# Editing a nanobody against a bacterial HEPN domain-containing protein

The target was a bacterial HEPN domain-containing protein: MMPVEKRWLSFAEDDILTAKIALENKIYNQVCFHSQQAVEKLLKGFIEGCGQRAPRTHSLRDLMNICTRIDSSFCQFDSHATILDQYYIPTRYPDALPGMLDSGLPGKNDAKEALEMAQEIMDYIKSK

The starting binder was a nanobody, numbered sequentially like the target: EVQLVESGGGLVEAGGSLRLSCVASGLTFSSYGMAWFRQVPGQEREFVSHITKYVDVEYYADSVKGRFTISRDNAKNAMYLQMNELKPDDTAVYYCAALRGPPLLYRIPGAYDFWGQGTQVTVSS

Folding the sequences together gives this model.
Amino acid sequence: MMPVEKRWLSFAEDDILTAKIALENKIYNQVCFHSQQAVEKLLKGFIEGCGQRAPRTHSLRDLMNICTRIDSSFCQFDSHATILDQYYIPTRYPDALPGMLDSGLPGKNDAKEALEMAQEIMDYIKSK
Amino acid sequence: EVQLVESGGGLVEAGGSLRLSCVASGLTFSSYGMAWFRQVPGQEREFVSHITKYVDVEYYADSVKGRFTISRDNAKNAMYLQMNELKPDDTAVYYCAALRGPPLLYRIPGAYDFWGQGTQVTVSS
């Protein structure tokens, strides 16, 4: 993988595959976590492919705001970023599971929605 | 040329069941979210159900939730609506629709790229 954005994309694709396998095995918090991780990498790859340095953040809202300033069409994904941001690991809870919500573990529908959102963003970025 | 063709409508008694089909040609079915809308003469099209393109997330109007089930078969370029416990209020022309664009607007008829011609569902009391 030569360009930086292609390396980010490859890692994001691995997260999507991992999320799909987790969905097949009914491990819904892992589906959500890897969906969040995929989008984080996709957005960082887009930013760096446009010649900017991606910030060291896990915030999809922050990354999406940067992407929207580069290409305003990314605003269509603002709600995706807000929803998926919930699935990152909270640092103040050392026993917290990846992809866990404050209200508890996500269900099947939560997991499917998270993966759907990640795949939509991946295909959009690939079309650019 | 893209065509969406609905079938499976008809007359049924209240409490009965129908299964609608929508078969697509001229498009790659897996590239679209698919939906059912319905319309009573003199009213705007009403959202019924949507199934997403990547992982088959299912959305339903509150009025049909628990009674209707949407599904899709990308290999057959087909989408289905299983309608159970039908009520007279379900009487309408049912339309199949395809959405390529942003997922936020799946409830909005104007967002959809292609439409079928509709199939009549009549529920008698």

Every structure and outcome here was a computed prediction, and none was checked by experiment.

1. We looked first at V57I, and the predicted call was reduced binding. In the parent, meaning the best design so far, the binder's Val57 sat in the CDR2 loop against target Lys112, Glu113 and Glu116. Isoleucine added just one carbon, yet the variant could not be placed on the target with confidence. Perhaps that spot had little room to spare.

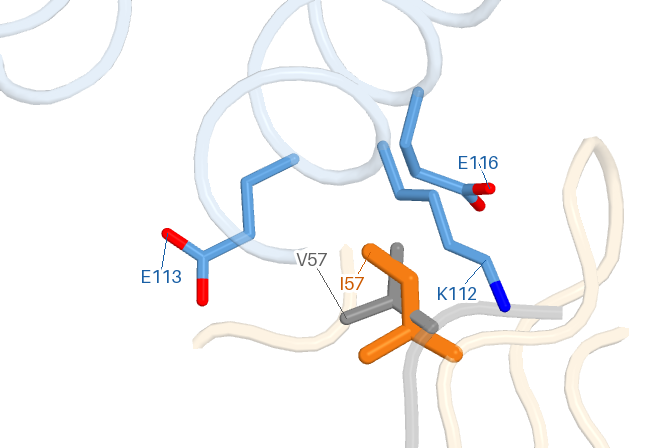
V57I beside target Lys112, Glu113 and Glu116, with the old side chain gray, the new one orange and target residues blue. In every panel, a dashed line is a polar contact in that particular model; the text follows the consensus of the predictions, so the two can differ.

2. If I had to sum up V57D with L104N in a word, the prediction was worse, and by a wide margin. The binder's Val57 had rested against two target glutamates, while its Leu104, in CDR3, only grazed target Gln76 and Ser79. No reliable binding arrangement emerged. An aspartate near those glutamates may have been repelled, but the trial did not separate the two edits.

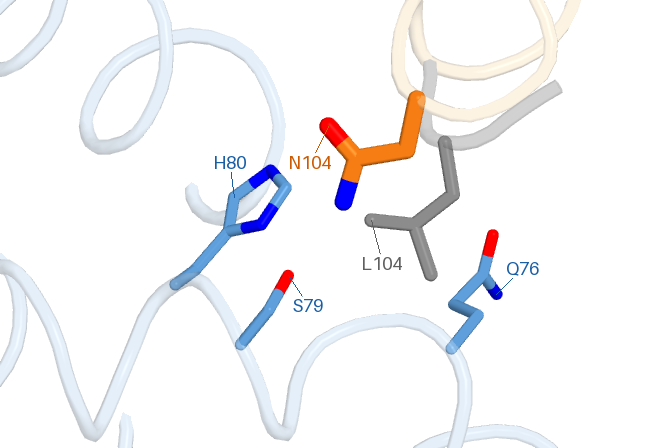
L104N near target Gln76, Ser79 and His80, with the variant laid onto the parent's pose.

3. For Y54H with V57T, the computed change in binding was a large decrease. The binder's Tyr54, in CDR2, had lain along target Glu116, Gln119, Glu120 and Asp123, hydrogen bonding to Asp123 and making a backbone hydrogen bond with Glu116. Histidine shortened that reach, and threonine swapped one of valine's methyl groups for a hydroxyl. Either could have contributed to leaving the binder's position uncertain.

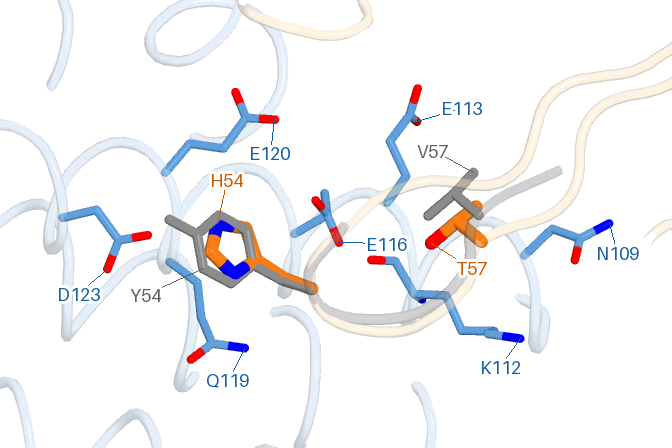
Y54H and V57T with target residues including Lys112, Glu116, Glu120 and Asp123.

4. L104Y probably made a worse binder, according to the prediction. The binder's leucine had only brushed target Gln76 and Ser79, and with tyrosine the complex was no longer well defined. So light a contact did not explain the loss.

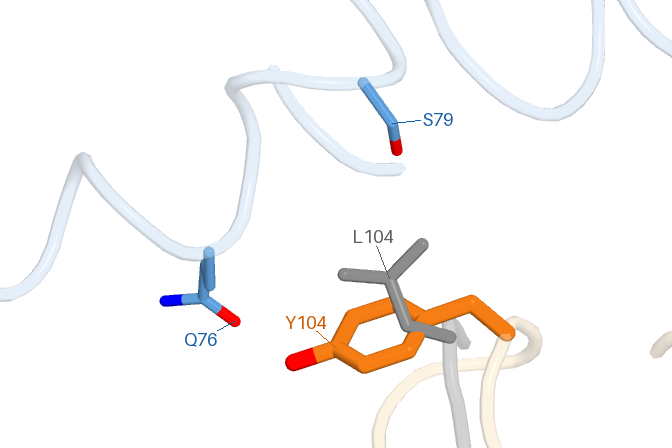
L104Y near target Gln76 and Ser79.

5. Relative to the parent, K53N with V55H was expected to be highly detrimental to binding. Both CDR2 residues had made backbone hydrogen bonds with target Glu116, and Val55 had also nestled against target Lys112, Leu115 and Glu116. The variant found no convincing placement. A polar ring may have suited the surface around Leu115 poorly, although losing a positive charge near an acidic helix could also have mattered.

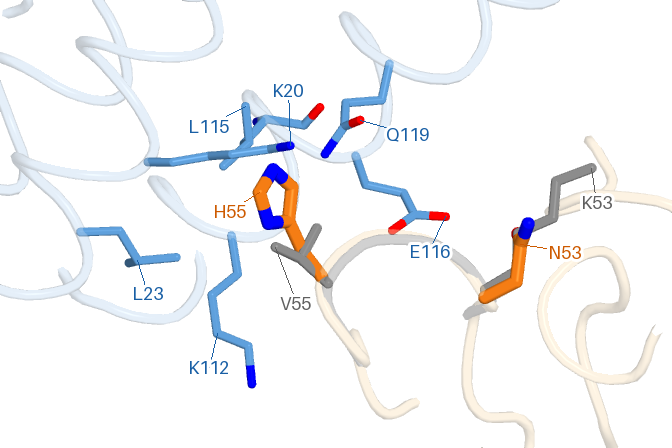
V55H and K53N near target Lys112, Leu115 and Glu116, with the variant laid onto the parent's pose.

6. We looked next at Y54N, and the predicted call was sharply reduced binding. This time the binder's Tyr54 changed alone, and no dependable pose remained. Asparagine could still form hydrogen bonds, but it presumably lacked both the length to reach target Asp123 and the flat ring to cover the helix from Glu116 onward.

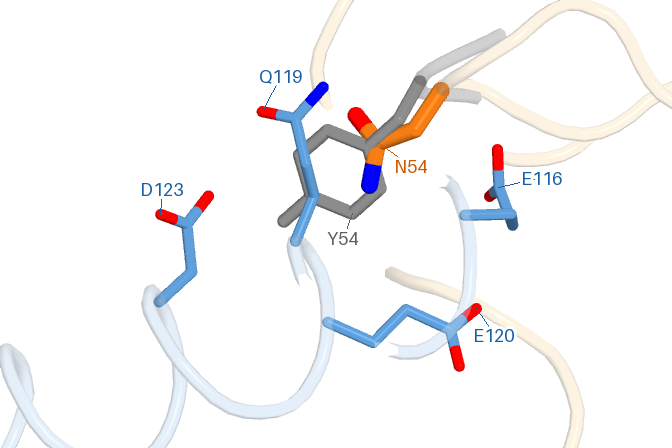
Y54N beside target Glu116, Gln119, Glu120 and Asp123, with the variant laid onto the parent's pose.

7. In a word, the prediction for L99G was worse. The binder's Leu99, in CDR3, had no consistent contact with the target, so direct contacts did not explain why the glycine variant's placement became uncertain. Glycine may have loosened the loop or removed support within the nanobody.

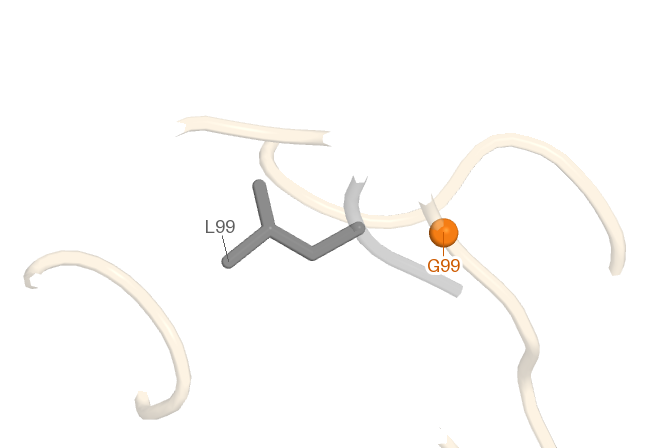
L99G, with no target residue close enough to be drawn.

8. For K53R, the computed change in binding was a large increase, and this variant became the parent. The binder's Lys53 had made a backbone hydrogen bond with target Glu116, whereas Arg53 formed a salt bridge with target Glu120. In CDR3, the binder's Pro102 also came to rest on target Phe77. Since the charge stayed the same, arginine's longer reach and broad guanidinium group were the likely advantage on this acidic helix.

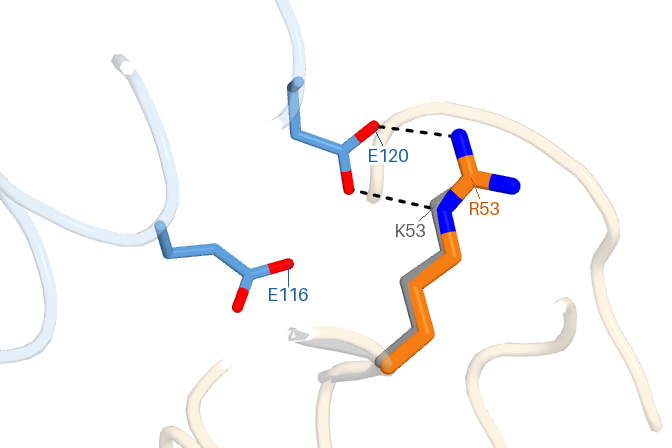
K53R with target Glu116 and Glu120.

9. T52K probably made a far worse binder, as modelled. The binder's Thr52, in CDR2, had both touched and hydrogen bonded to target Glu116. With lysine there, the binder had no trustworthy position. A positive charge beside a glutamate might have seemed attractive, but this spot apparently favored a short side chain with a well-placed hydroxyl.

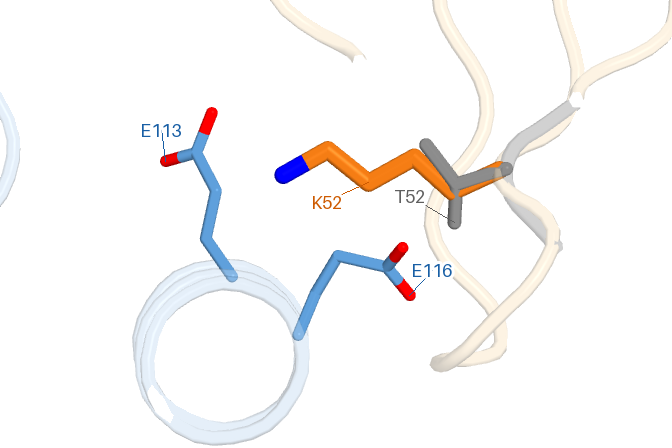
T52K near target Glu113 and Glu116, with the variant laid onto the parent's pose.

10. Relative to the parent, D56L was expected to be detrimental to binding. The binder's Asp56, in CDR2, had made a backbone hydrogen bond with target Lys112, and Leu56 kept it, so the contacts offered no explanation. Aspartate may have helped shape the turn, or been more comfortable facing water.

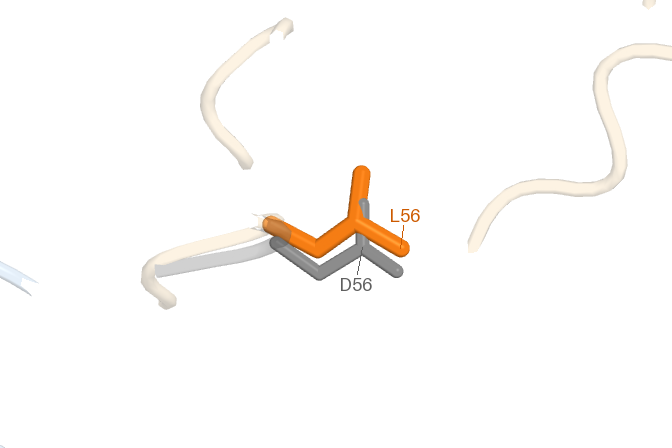
D56L, with no target residue close enough to be drawn.

11. We then looked at V55T with D56L, and the predicted call was reduced binding. The binder's Thr55 added hydrogen bonds to target Glu116 and the backbone of target Lys112, and still leaned on Lys112 and Leu115. Both edited positions kept their backbone hydrogen bonds, but binder positions 55 and 57 stopped packing against Glu116. Because D56L had already fared worse alone, the loss could not be pinned on threonine.

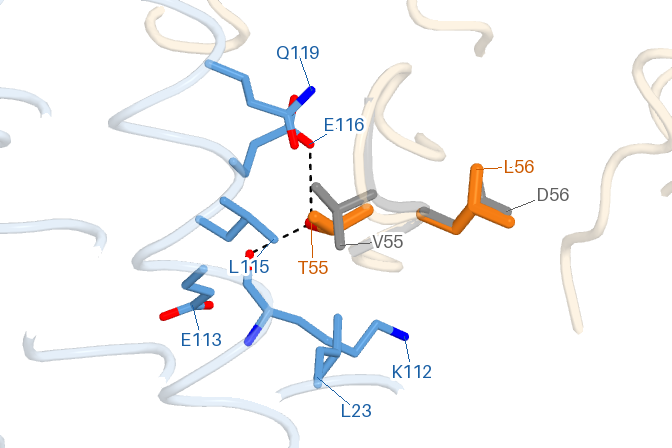
V55T and D56L with target residues including Lys112, Leu115 and Glu116.

12. Summed up in a word, the prediction for S31T with V55T was neutral, or close to it, and the parent stayed. Binder position 31, in CDR1, had no lasting target contact before or after. Thr55 made the same new hydrogen bonds as in the previous trial. The binder's Arg53 gained a salt bridge with target Asp123, while its Tyr54 lost both packing and a hydrogen bond there, and its Val57 came away from target Glu116. Those gains and losses may have roughly cancelled.

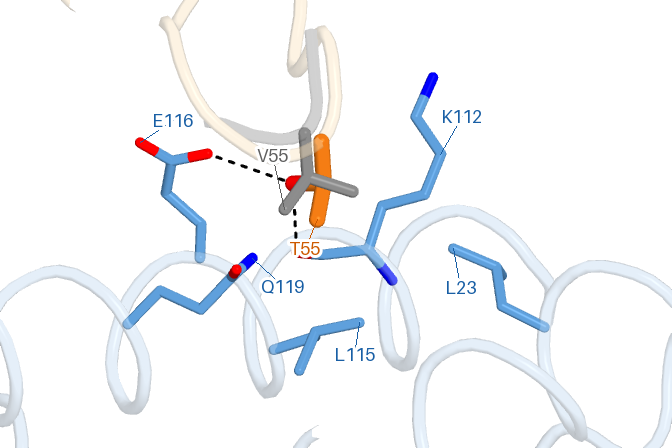
V55T with target Leu23, Lys112, Leu115, Glu116 and Gln119.

13. For D56M with P102L, the computed change in binding was a large decrease. The binder's Asp56 had made its backbone hydrogen bond with target Lys112, and its Pro102 had rested on target Phe77. The variant could not be positioned reliably. Losing proline's rigidity may have unsettled CDR3, but a hydrophobic residue at position 56 had hurt before, so either edit could have been responsible.

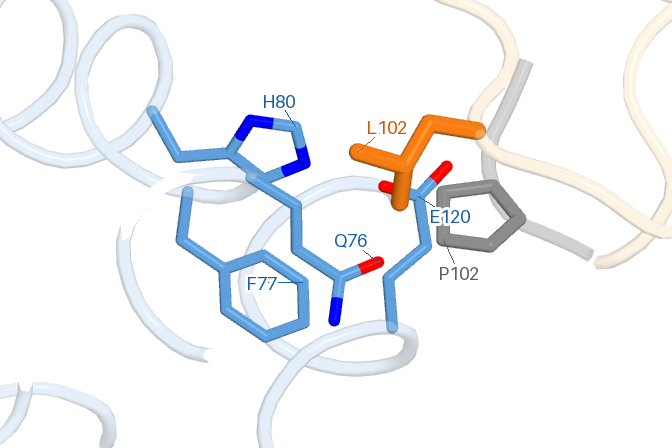
P102L near target Gln76, Phe77, His80 and Glu120.

14. S31T with P103S probably made a better binder, by prediction, and both edits joined K53R in the parent. The binder's Pro103, in CDR3, had simply touched target Glu120, whereas Ser103 hydrogen bonded to it through both backbone and side chain. The binder's Leu104 settled against target Ser79 and Ile83, and its Pro102 left target Phe77. Arg53 traded its Glu120 salt bridge for a backbone hydrogen bond with Glu116. Serine offered a hydroxyl and a backbone NH that proline lacked, while Thr31 still made no stable contact. That made P103S the more plausible cause, though it was never tried alone.

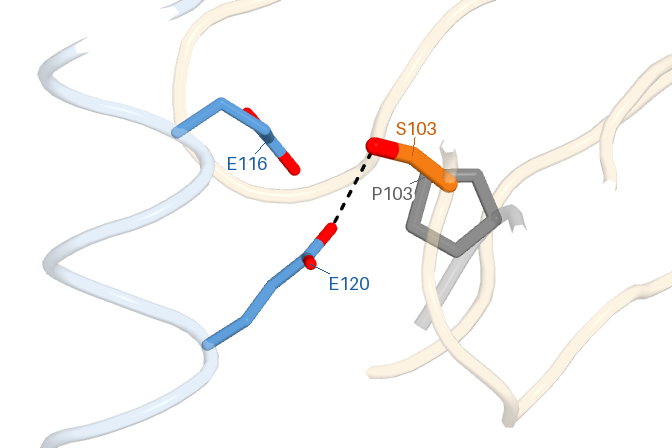
P103S with target Glu116 and Glu120.

15. Relative to the parent, V55F was expected to be beneficial for binding, and it was kept. The binder's Phe55 retained valine's packing against target Leu115 and Glu116, along with the backbone hydrogen bond to Glu116. It gave up target Lys112 and reached Lys20 and Gln119. A large nonpolar ring probably covered Leu115 and the carbon stems of its neighbors more fully.

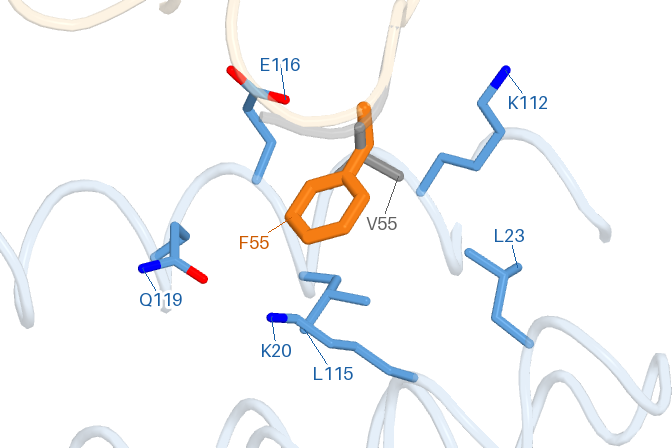
V55F with target residues including Lys20, Leu115, Glu116 and Gln119.

The best design carried S31T, K53R, V55F and P103S. It was predicted to bind far better than the start, with moderate confidence in its modelled interface.

Its sequence was: EVQLVESGGGLVEAGGSLRLSCVASGLTFSTYGMAWFRQVPGQEREFVSHITRYFDVEYYADSVKGRFTISRDNAKNAMYLQMNELKPDDTAVYYCAALRGPSLLYRIPGAYDFWGQGTQVTVSS

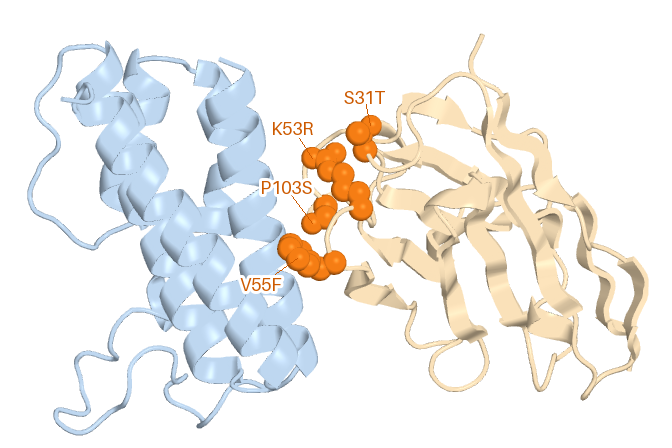
The whole final complex, with the target pale blue, the binder pale orange and the side chains changed by S31T, K53R, V55F and P103S as orange spheres.

So what did this target want? The predictions favored a binder whose CDR2 lay along the acidic helical face from target Lys112 to Asp123, with backbone hydrogen bonds from binder positions 53 to 55 converging on target Glu116. On the binder, they favored a small hydroxyl-bearing threonine at 52, arginine at 53, the long aromatic tyrosine at 54 and a nonpolar ring at 55. They also favored keeping Asp56 and the compact Val57. The binder's Tyr59 hydrogen bonded to target Glu113 but was never varied. In CDR3, the preferred design offered hydrogen bond donors at 103 to target Glu120, with binder Pro102 against target Gln76 and binder Leu104 against target Ser79 and His80.

The predictions argued against lysine at binder position 52, a shorter side chain at 54, leucine at 56, isoleucine at 57, glycine at 99 and tyrosine at 104. Polar residues at 57 and leucine at 102 also fared poorly, though only in paired edits. Even on this acidic surface, added positive charge or extra hydrogen bonds were not enough by themselves, and the predictions appeared to favor side chains whose size and reach suited their position.